An isoleucine on one strand of the target, surrounded by side chains from the starting binder, was the most distinctive residue of this site. The target was the small subunit of assimilatory nitrite reductase (NAD(P)H) from Pseudomonadota. Nothing here was made or assayed, so all structures and binding effects are predictions.

Target sequence: MKDWTAVCSLDELPRLGARRVARARGMPVALFRTGDDRVFALLDRCPHKGGPLSQGIVYGDGVACPLHNQTISLADGHARAPDEGCTPTFACKLEDGRVWLDAEELAAKALDLQAPVAGPCAKAQA

Starting binder, 82 residues: GNLILERLPYKDQFVLLGEVERNGKKEKYVQHAGEEDGNYMLVPVPVSKIPPEDLKYYQENYEKYKNDPEVQKAAKIIEKLQ

A model of the two together, with the target as the first chain:
């Protein structure tokens, strides 16, 4: 059974914008709202040089990183071609006008600062 | 544990519309000054990359808030970065 934590109402998340969700451990999570009111969550770290994606510009289904202007796809955290790299995603849903994040992921996902963040995305395990 | 939803500087909800001339051609862009740990970062995206409905939202939002002192402060910072 997945344990969900309410973070905010949709109205607290700026359209075509982001909010940063602080964690007790690990880097913050960037919570995004698209122009058509879809919500997504990524580690607040660009895969290239670690720029804060929450400070970027949201357009379409991506966010332009503030340090080097790479666009990261919000759904899977992958840098768009020709750039490479990905950042961890966090399970996120909009339900009953509220934005929810997976509580187990918030507690445990992407806490190891020495794990690779940039470079080719991991290949799917066959 | 309770999560803390940090409010980012309001300027990440407002982008400035700019125009630059390069090689005799004018290019419009959407831009804001991002801020982290006291450092400002320029985030330009060419208007041609932005879906029309998203661009309309950014344009309306700029017109609504362009006289806000904090938006004017951000515009001044962006001018210095260019």
């Amino acid at each position: 059974m997945k344990d969900w934590t309410a973070v905010c109402s949709l109205d607290e998340l700026p359209r075509l914008g982001a909010r940063r969700v602080a964690r007790a451990r690990g880097m913050p999570v960037a919570l995004f709202r698209t122009g058509d009111d879809r919500v997504f969550a990524l580690l607040d770290r660009c895969p290239h040089k670690g720029g804060p994606l929450s400070q970027g510009i949201v357009y379409g289904d991506g966010v332009a990183c503030p340090l080097h202007n790479q666009t990261i796809s919000l759904a899977d955290g992958h840098a768009r071609a020709p750039d490479e790299g990905c950042t961890p995603t966090f399970a996120c849903k909009l339900e009953d006008g509220r934005v929810w994040l997976d509580a187990e992921e918030l507690a445990a996902k992407a806490l190891d600062l020495q794990a690779p963040v940039a470079g080719p995305c991991a290949k799917a395990q066959a | 544990g309770n999560l803390i939803l940090e409010r980012l500087p309001y300027k990440d909800q407002f982008v400035l519309l700019g125009e630059v001339e390069r090689n005799g051609k004018k290019e419009k862009y959407v831009q804001h000054a991002g801020e982290e740990d006291g450092n400002y970062m320029l985030v330009p995206v060419p208007v041609s990359k932005i879906p029309p409905e998203d661009l309309k939202y950014y344009q309306e939002n700029y017109e609504k808030y362009k006289n806000d002192p904090e938006v004017q402060k951000a515009a001044k910072i962006i001018e210095k970065l260019q």

That isoleucine, target I57, lay against binder V30, H32, V43, V45 and Y58. The binder's first strand paired with target R20 and A22, and its helix covered target L16. Each design was built on the best so far, the incumbent, and compared with it.

## Design 1

E36Y, M41T and P44Q together were favored by the calculation and became the incumbent. On the binder's third strand, E36 had only grazed target R20 and P52, whereas the tyrosine packed against target P52 and L67, a plausible gain in nonpolar burial. On the fourth strand, T41 kept target L67 but lost P66, and Q44 retained the backbone hydrogen bond to target N69.

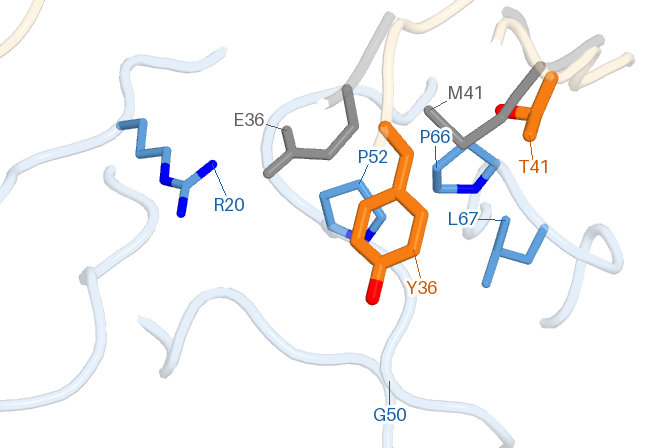
E36Y and M41T near target P52, P66 and L67, with old side chains gray, new ones orange and target residues blue. Only one of the repeated predictions is pictured each time, with dashes for its possible hydrogen bonds; the text follows the consensus of the predictions, so the two can differ.

## Design 2

With V43K and Q44K, the modelled interaction got weaker. Binder V43 had nestled among target I57, A64, C65 and P66, but lysine reached only P66, suggesting that a long, charged side chain suited this nonpolar patch poorly. Binder K44 still bonded to target N69.

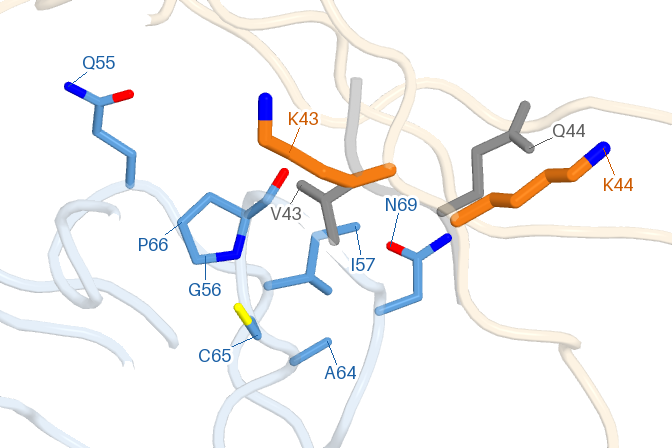
V43K and Q44K beside target I57, A64, C65, P66 and N69.

## Design 3

G1A and H32F left predicted affinity about the same and were not kept. Binder residue 1 had no lasting contact in either form. On the third strand, phenylalanine preserved the histidine's packing on target I57 but could not hydrogen-bond to the target Q55 backbone. New contacts from binder K11 and D12 may have compensated.

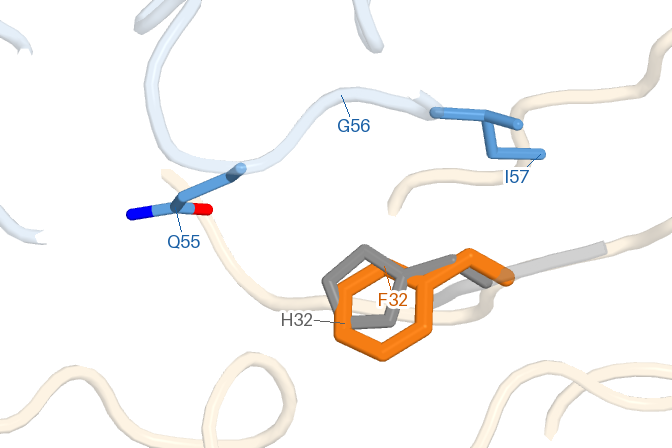
H32F next to target Q55, G56 and I57.

## Design 4

The pair R7K and Q44P was expected to hurt. Binder loop residue 7 lost only a glancing contact with target R19, and proline kept the bond to target N69. Binder T41 left target L67, but the contacts offered no clear explanation.

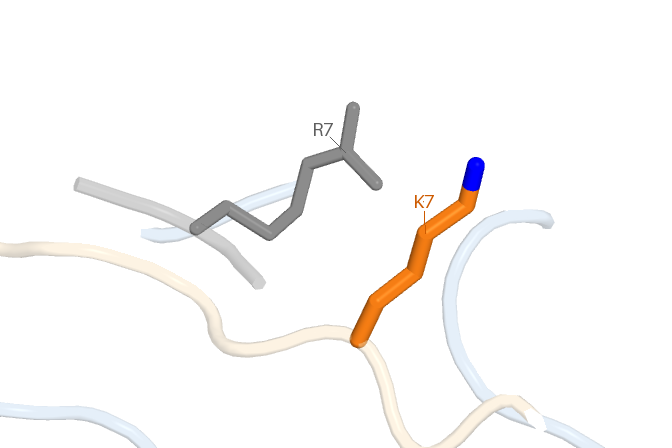
R7K, with the old binder superimposed on the new pose and no target residue close enough to draw.

## Design 5

D12S and Q13E were predicted to stabilize the complex, and both were carried forward. In this binder loop, D12 had made no persistent contact, while serine brushed target P14, L16, G17, A18 and G56. Residue 13 traded a hydrogen bond to the target S54 backbone for packing on target P14. The small serine perhaps let the loop settle closer.

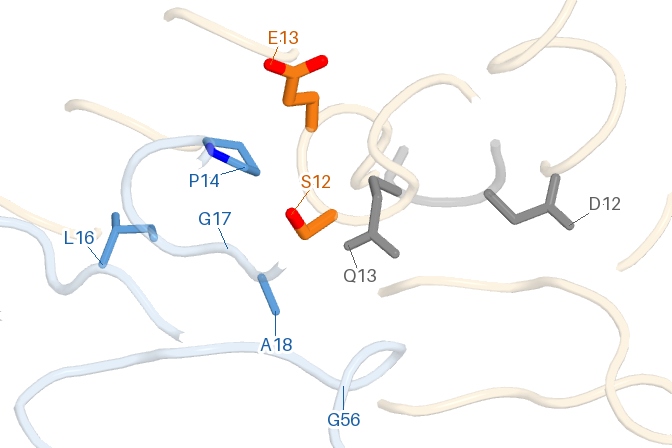
D12S and Q13E near target P14, L16, G17, A18 and G56, with the old binder overlaid on the new pose.

## Design 6

The calculation disfavored E35F with Q44P. On the binder's third strand, F35 gained a backbone hydrogen bond to target Q55, and P44 kept its bond to target N69. However, neighboring binder V43 lost target A64 and C65, hinting that the fourth strand sat less snugly.

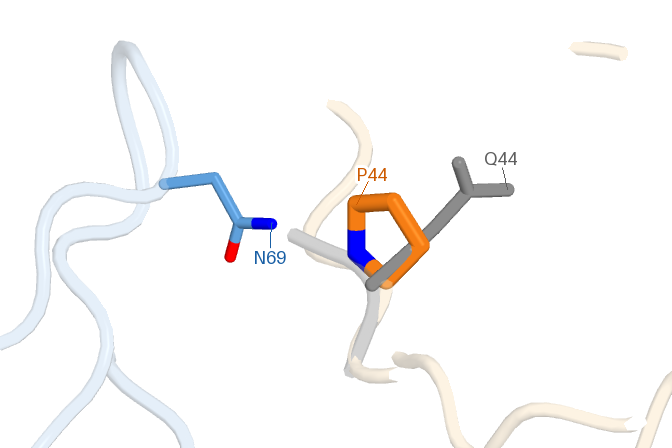
Q44P beside target N69.

## Design 7

Combining S12D, Y36E and Q44D was expected to reduce affinity. Binder residue 12 lost its light contacts, and E36 merely skimmed target P52 where tyrosine had packed. An extra hydrogen bond from binder D44 to target N69 apparently could not offset these two reversions.

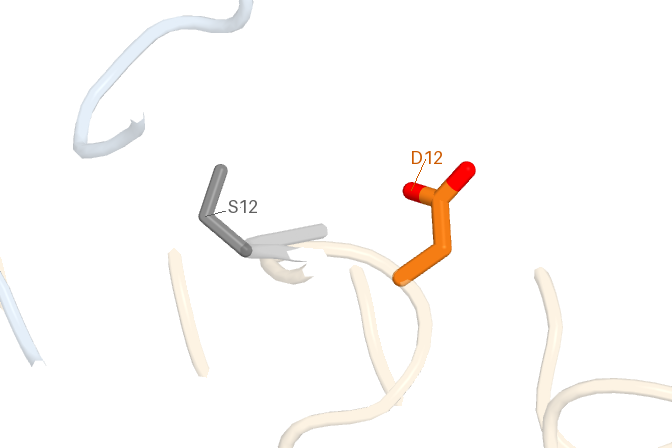
S12D, with the old binder placed on the new pose and no target residue near enough to show.

## Design 8

E6K and Y58L made no appreciable difference to the modelled interaction, so the incumbent stayed. Just past the binder's first strand, residue 6 exchanged backbone pairing with target R20 for packing on target A22. In the helix, leucine kept target L16 but lost the tyrosine's packing on target I57 and its hydrogen bonds to the target L16 and V58 backbones. Why this cost so little was unclear.

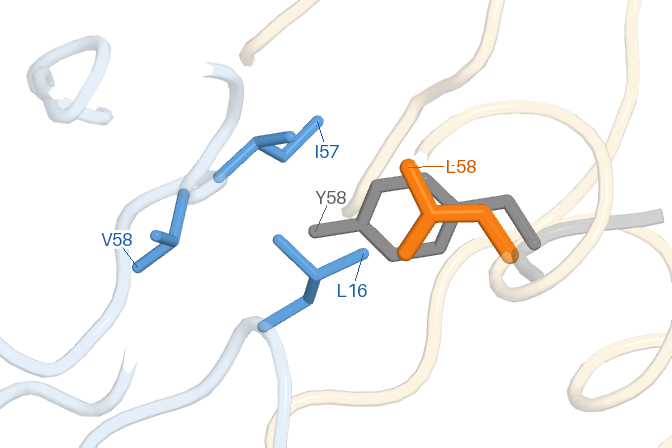
Y58L beside target L16, I57 and V58.

## Design 9

A33V and Y57V were expected to enhance affinity and gave a new incumbent. Binder strand residue 33 made no lasting contact before or after, and helical V57 packed on target R15 and L16 as tyrosine had. Elsewhere, binder L3, P9 and S12 gained packing on target T5, Q55 and G17, respectively, so the benefit may have come from better overall seating.

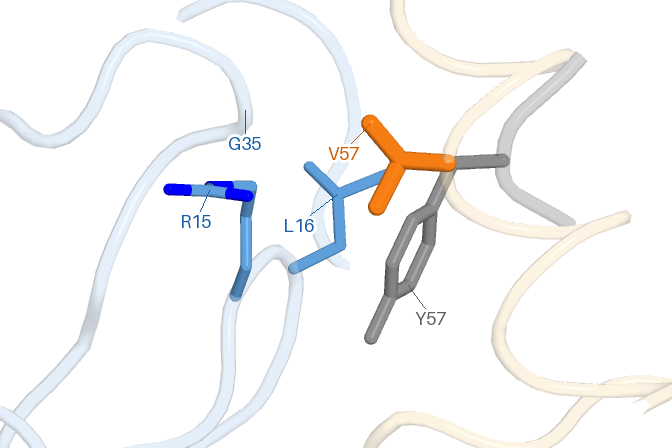
Y57V near target R15, L16 and G35.

## Design 10

S12Y with E35R was predicted to destabilize the complex. Binder S12 had packed on target G17 and A18 and hydrogen-bonded to the A18 backbone. Tyrosine did neither, probably being too bulky for so close an approach. Binder R35 kept the backbone bond to target Q55.

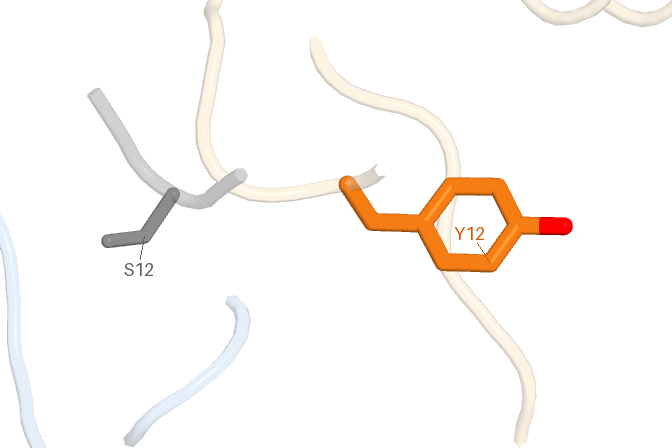
S12Y, with the old binder overlaid on the new pose and no target residue within drawing range.

## Design 11

The modelled interaction got much weaker with V15W and N61I. Tryptophan in the binder loop added target G56 to the valine's contact with target I57, but binder S12 lost its hold on target G17 and A18, possibly through crowding. In the helix, isoleucine could not replace the hydrogen bond from N61 to the target R15 backbone.

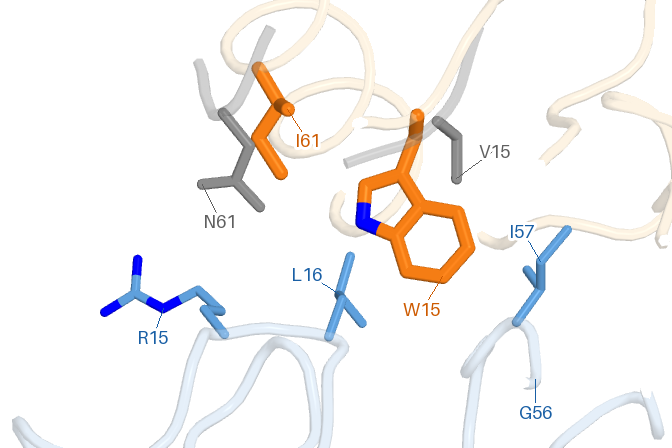
V15W and N61I among target R15, L16, G56 and I57.

## Design 12

E6M and Y58L were disfavored by the calculation. Methionine kept the backbone pairing and packing at target R20 but lacked the salt bridge that binder E6 made in this incumbent. Binder L58 again lost target I57 and V58. Since Y58L had been tolerated alongside E6K on an earlier incumbent, the cost may have depended on context.

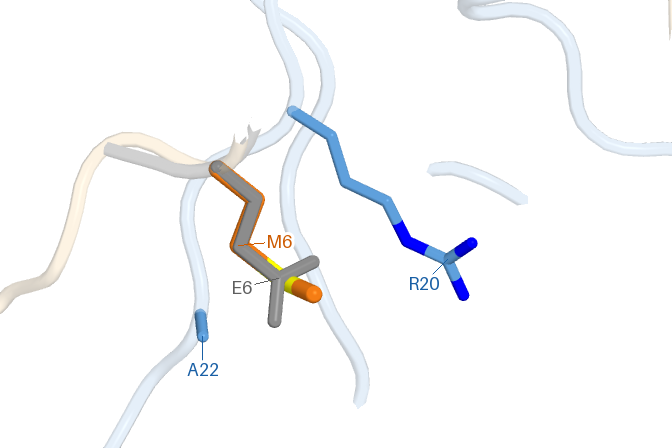
E6M against target R20 and A22.

## Design 13

L3Q, E6D and D54G were together expected to hurt. Binder L3 had packed on target T5, V21, R23 and L106, whereas polar glutamine made only a backbone bond to target A22. The shorter D6 lost target R20, and binder N2 and I4 lost their backbone pairing, suggesting a shifted first strand. In the helix, glycine gave up the aspartate's hydrogen bond to the target G60 backbone.

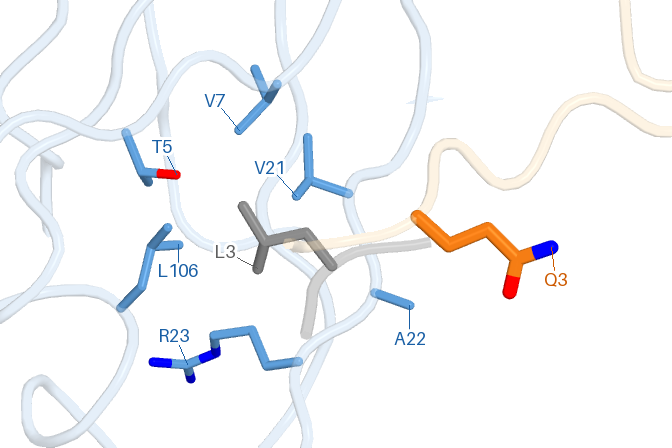
L3Q near target T5, V21, A22, R23 and L106.

## Design 14

Q44A and D54F were predicted to destabilize the complex severely. Binder A44 kept the bond to target N69. Phenylalanine, however, packed on target G35 and D36, abandoning the aspartate's contacts with target L16 and G60. Binder I50 and Y58 also lost target Y59 and I57, respectively, as though the helix had been displaced.

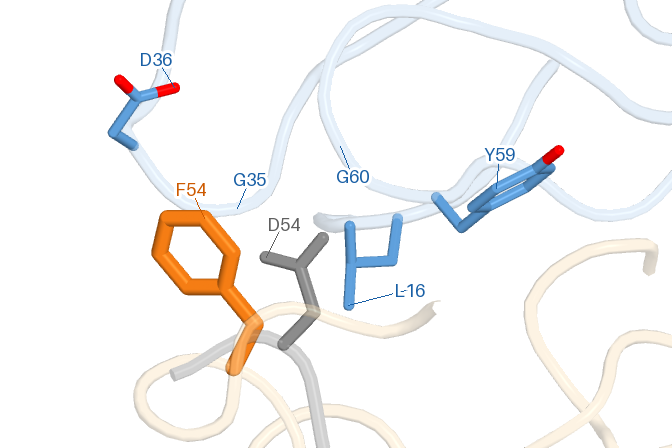
D54F with target L16, G35, D36, Y59 and G60.

## Design 15

A large drop in affinity was expected from E6P and V15F. Proline, lacking both an amide hydrogen and a charge, lost the backbone pairing and salt bridge with target R20. Binder N2 and L3 shed contacts too. Binder F15 left target I57 and only grazed target L16.

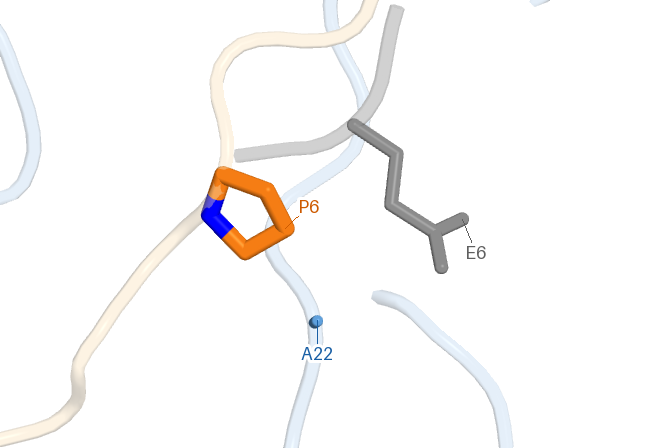
E6P near target A22, with the old binder superimposed on the new pose.

## Design 16

V15E and V45F weakened the modelled interaction. On the binder's fourth strand, phenylalanine kept target I57 and Y59 and added A64 and N69. Yet binder E15 scarcely reached target I57, and binder S12 lost target G17 and A18. A charge probably served poorly where valine had met a nonpolar surface.

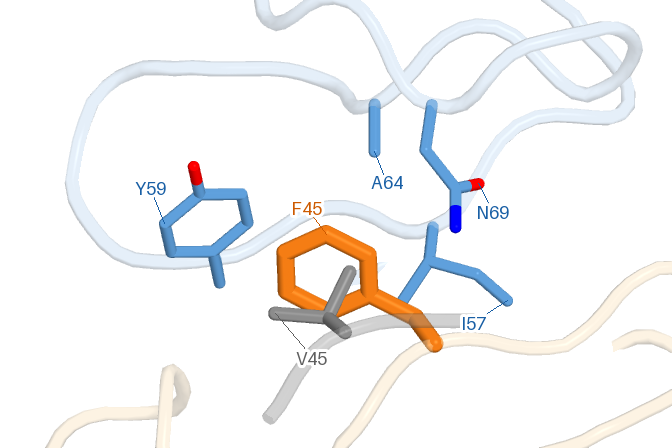
V45F against target I57, Y59, A64 and N69.

## Design 17

The calculation strongly disfavored L5W with E13D. On the binder's first strand, tryptophan kept target R19 and swapped E12 for C8, V21 and L31. Binder D13 exchanged packing on target P14 for a salt bridge to R19. Binder L3, P9 and S12 all lost packing, so the large ring may have wedged the surfaces apart.

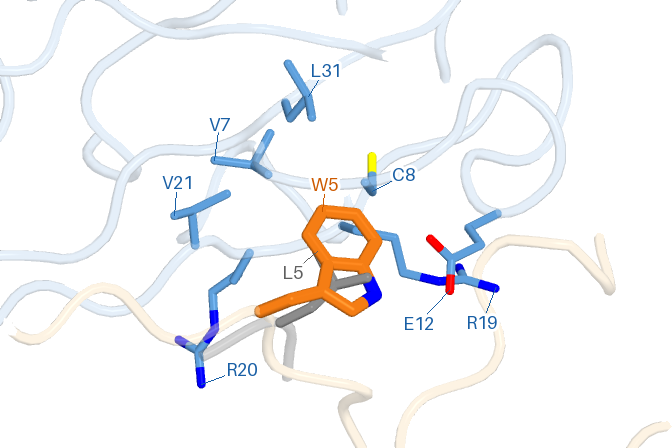
L5W among target C8, E12, R19, V21 and L31.

## Design 18

L5M and V57I were predicted to neither help nor hurt, and were not kept. Binder M5 retained target R19 and swapped E12 for C8, while the new helix isoleucine added target G35 to R15 and L16. Lost contacts from binder L3 and N61 perhaps balanced these conservative substitutions.

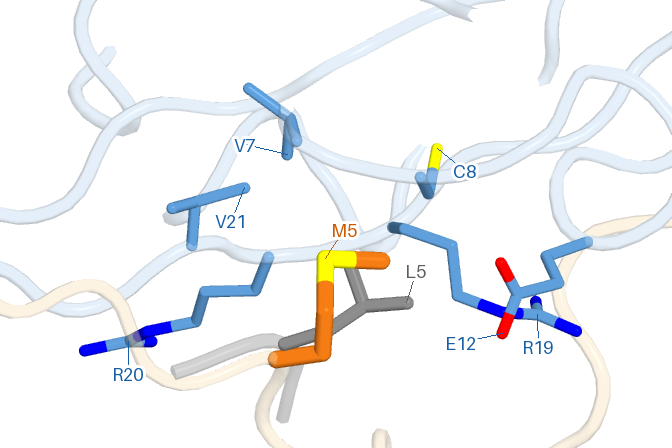
L5M among target C8, E12, R19 and V21.

## What the predictions favor

Design 9 was the overall best, carrying D12S, Q13E, A33V, E36Y, M41T, P44Q and Y57V. Its modelled interaction was much stronger than the starting binder's, with a confidently predicted interface.

Final sequence: GNLILERLPYKSEFVLLGEVERNGKKEKYVQHVGEYDGNYTLVQVPVSKIPPEDLKVYQENYEKYKNDPEVQKAAKIIEKLQ

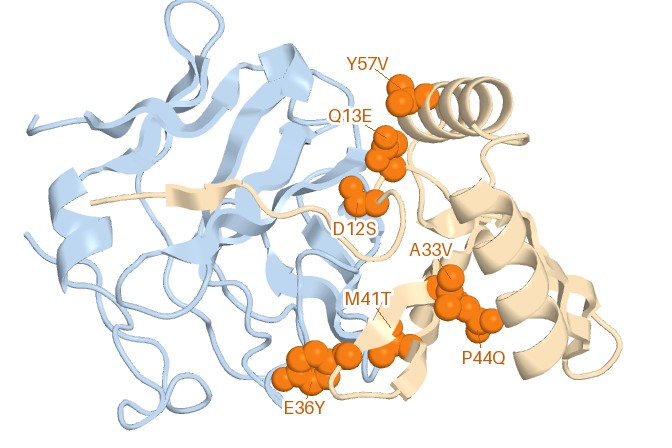
The final complex, with the target pale blue, the binder pale orange and side chains that differ from the start as orange spheres.

Because substitutions came in groups, each position's preference is an inference. The predictions favor compact nonpolar side chains around target I57, notably binder V15 and V43, supported by V30 and V45. They also favor keeping the first strand paired with the target, with leucine at binder position 3, leucine or methionine at 5, and glutamate at 6 facing target R20.

Elsewhere, the calculation favors a small serine at binder position 12 against target G17 and A18, tyrosine at 36 on target P52 and L67, and D54 and N61 to hydrogen-bond the helix to the target backbone. Binder position 44 bonded to target N69 through its backbone with every residue tried.

The predictions argue against aromatic bulk at binder positions 5, 12, 15 and 54, charge at 15 and 43, and proline at 6. Extra contacts from a larger side chain were generally not expected to help when its neighbors lost theirs.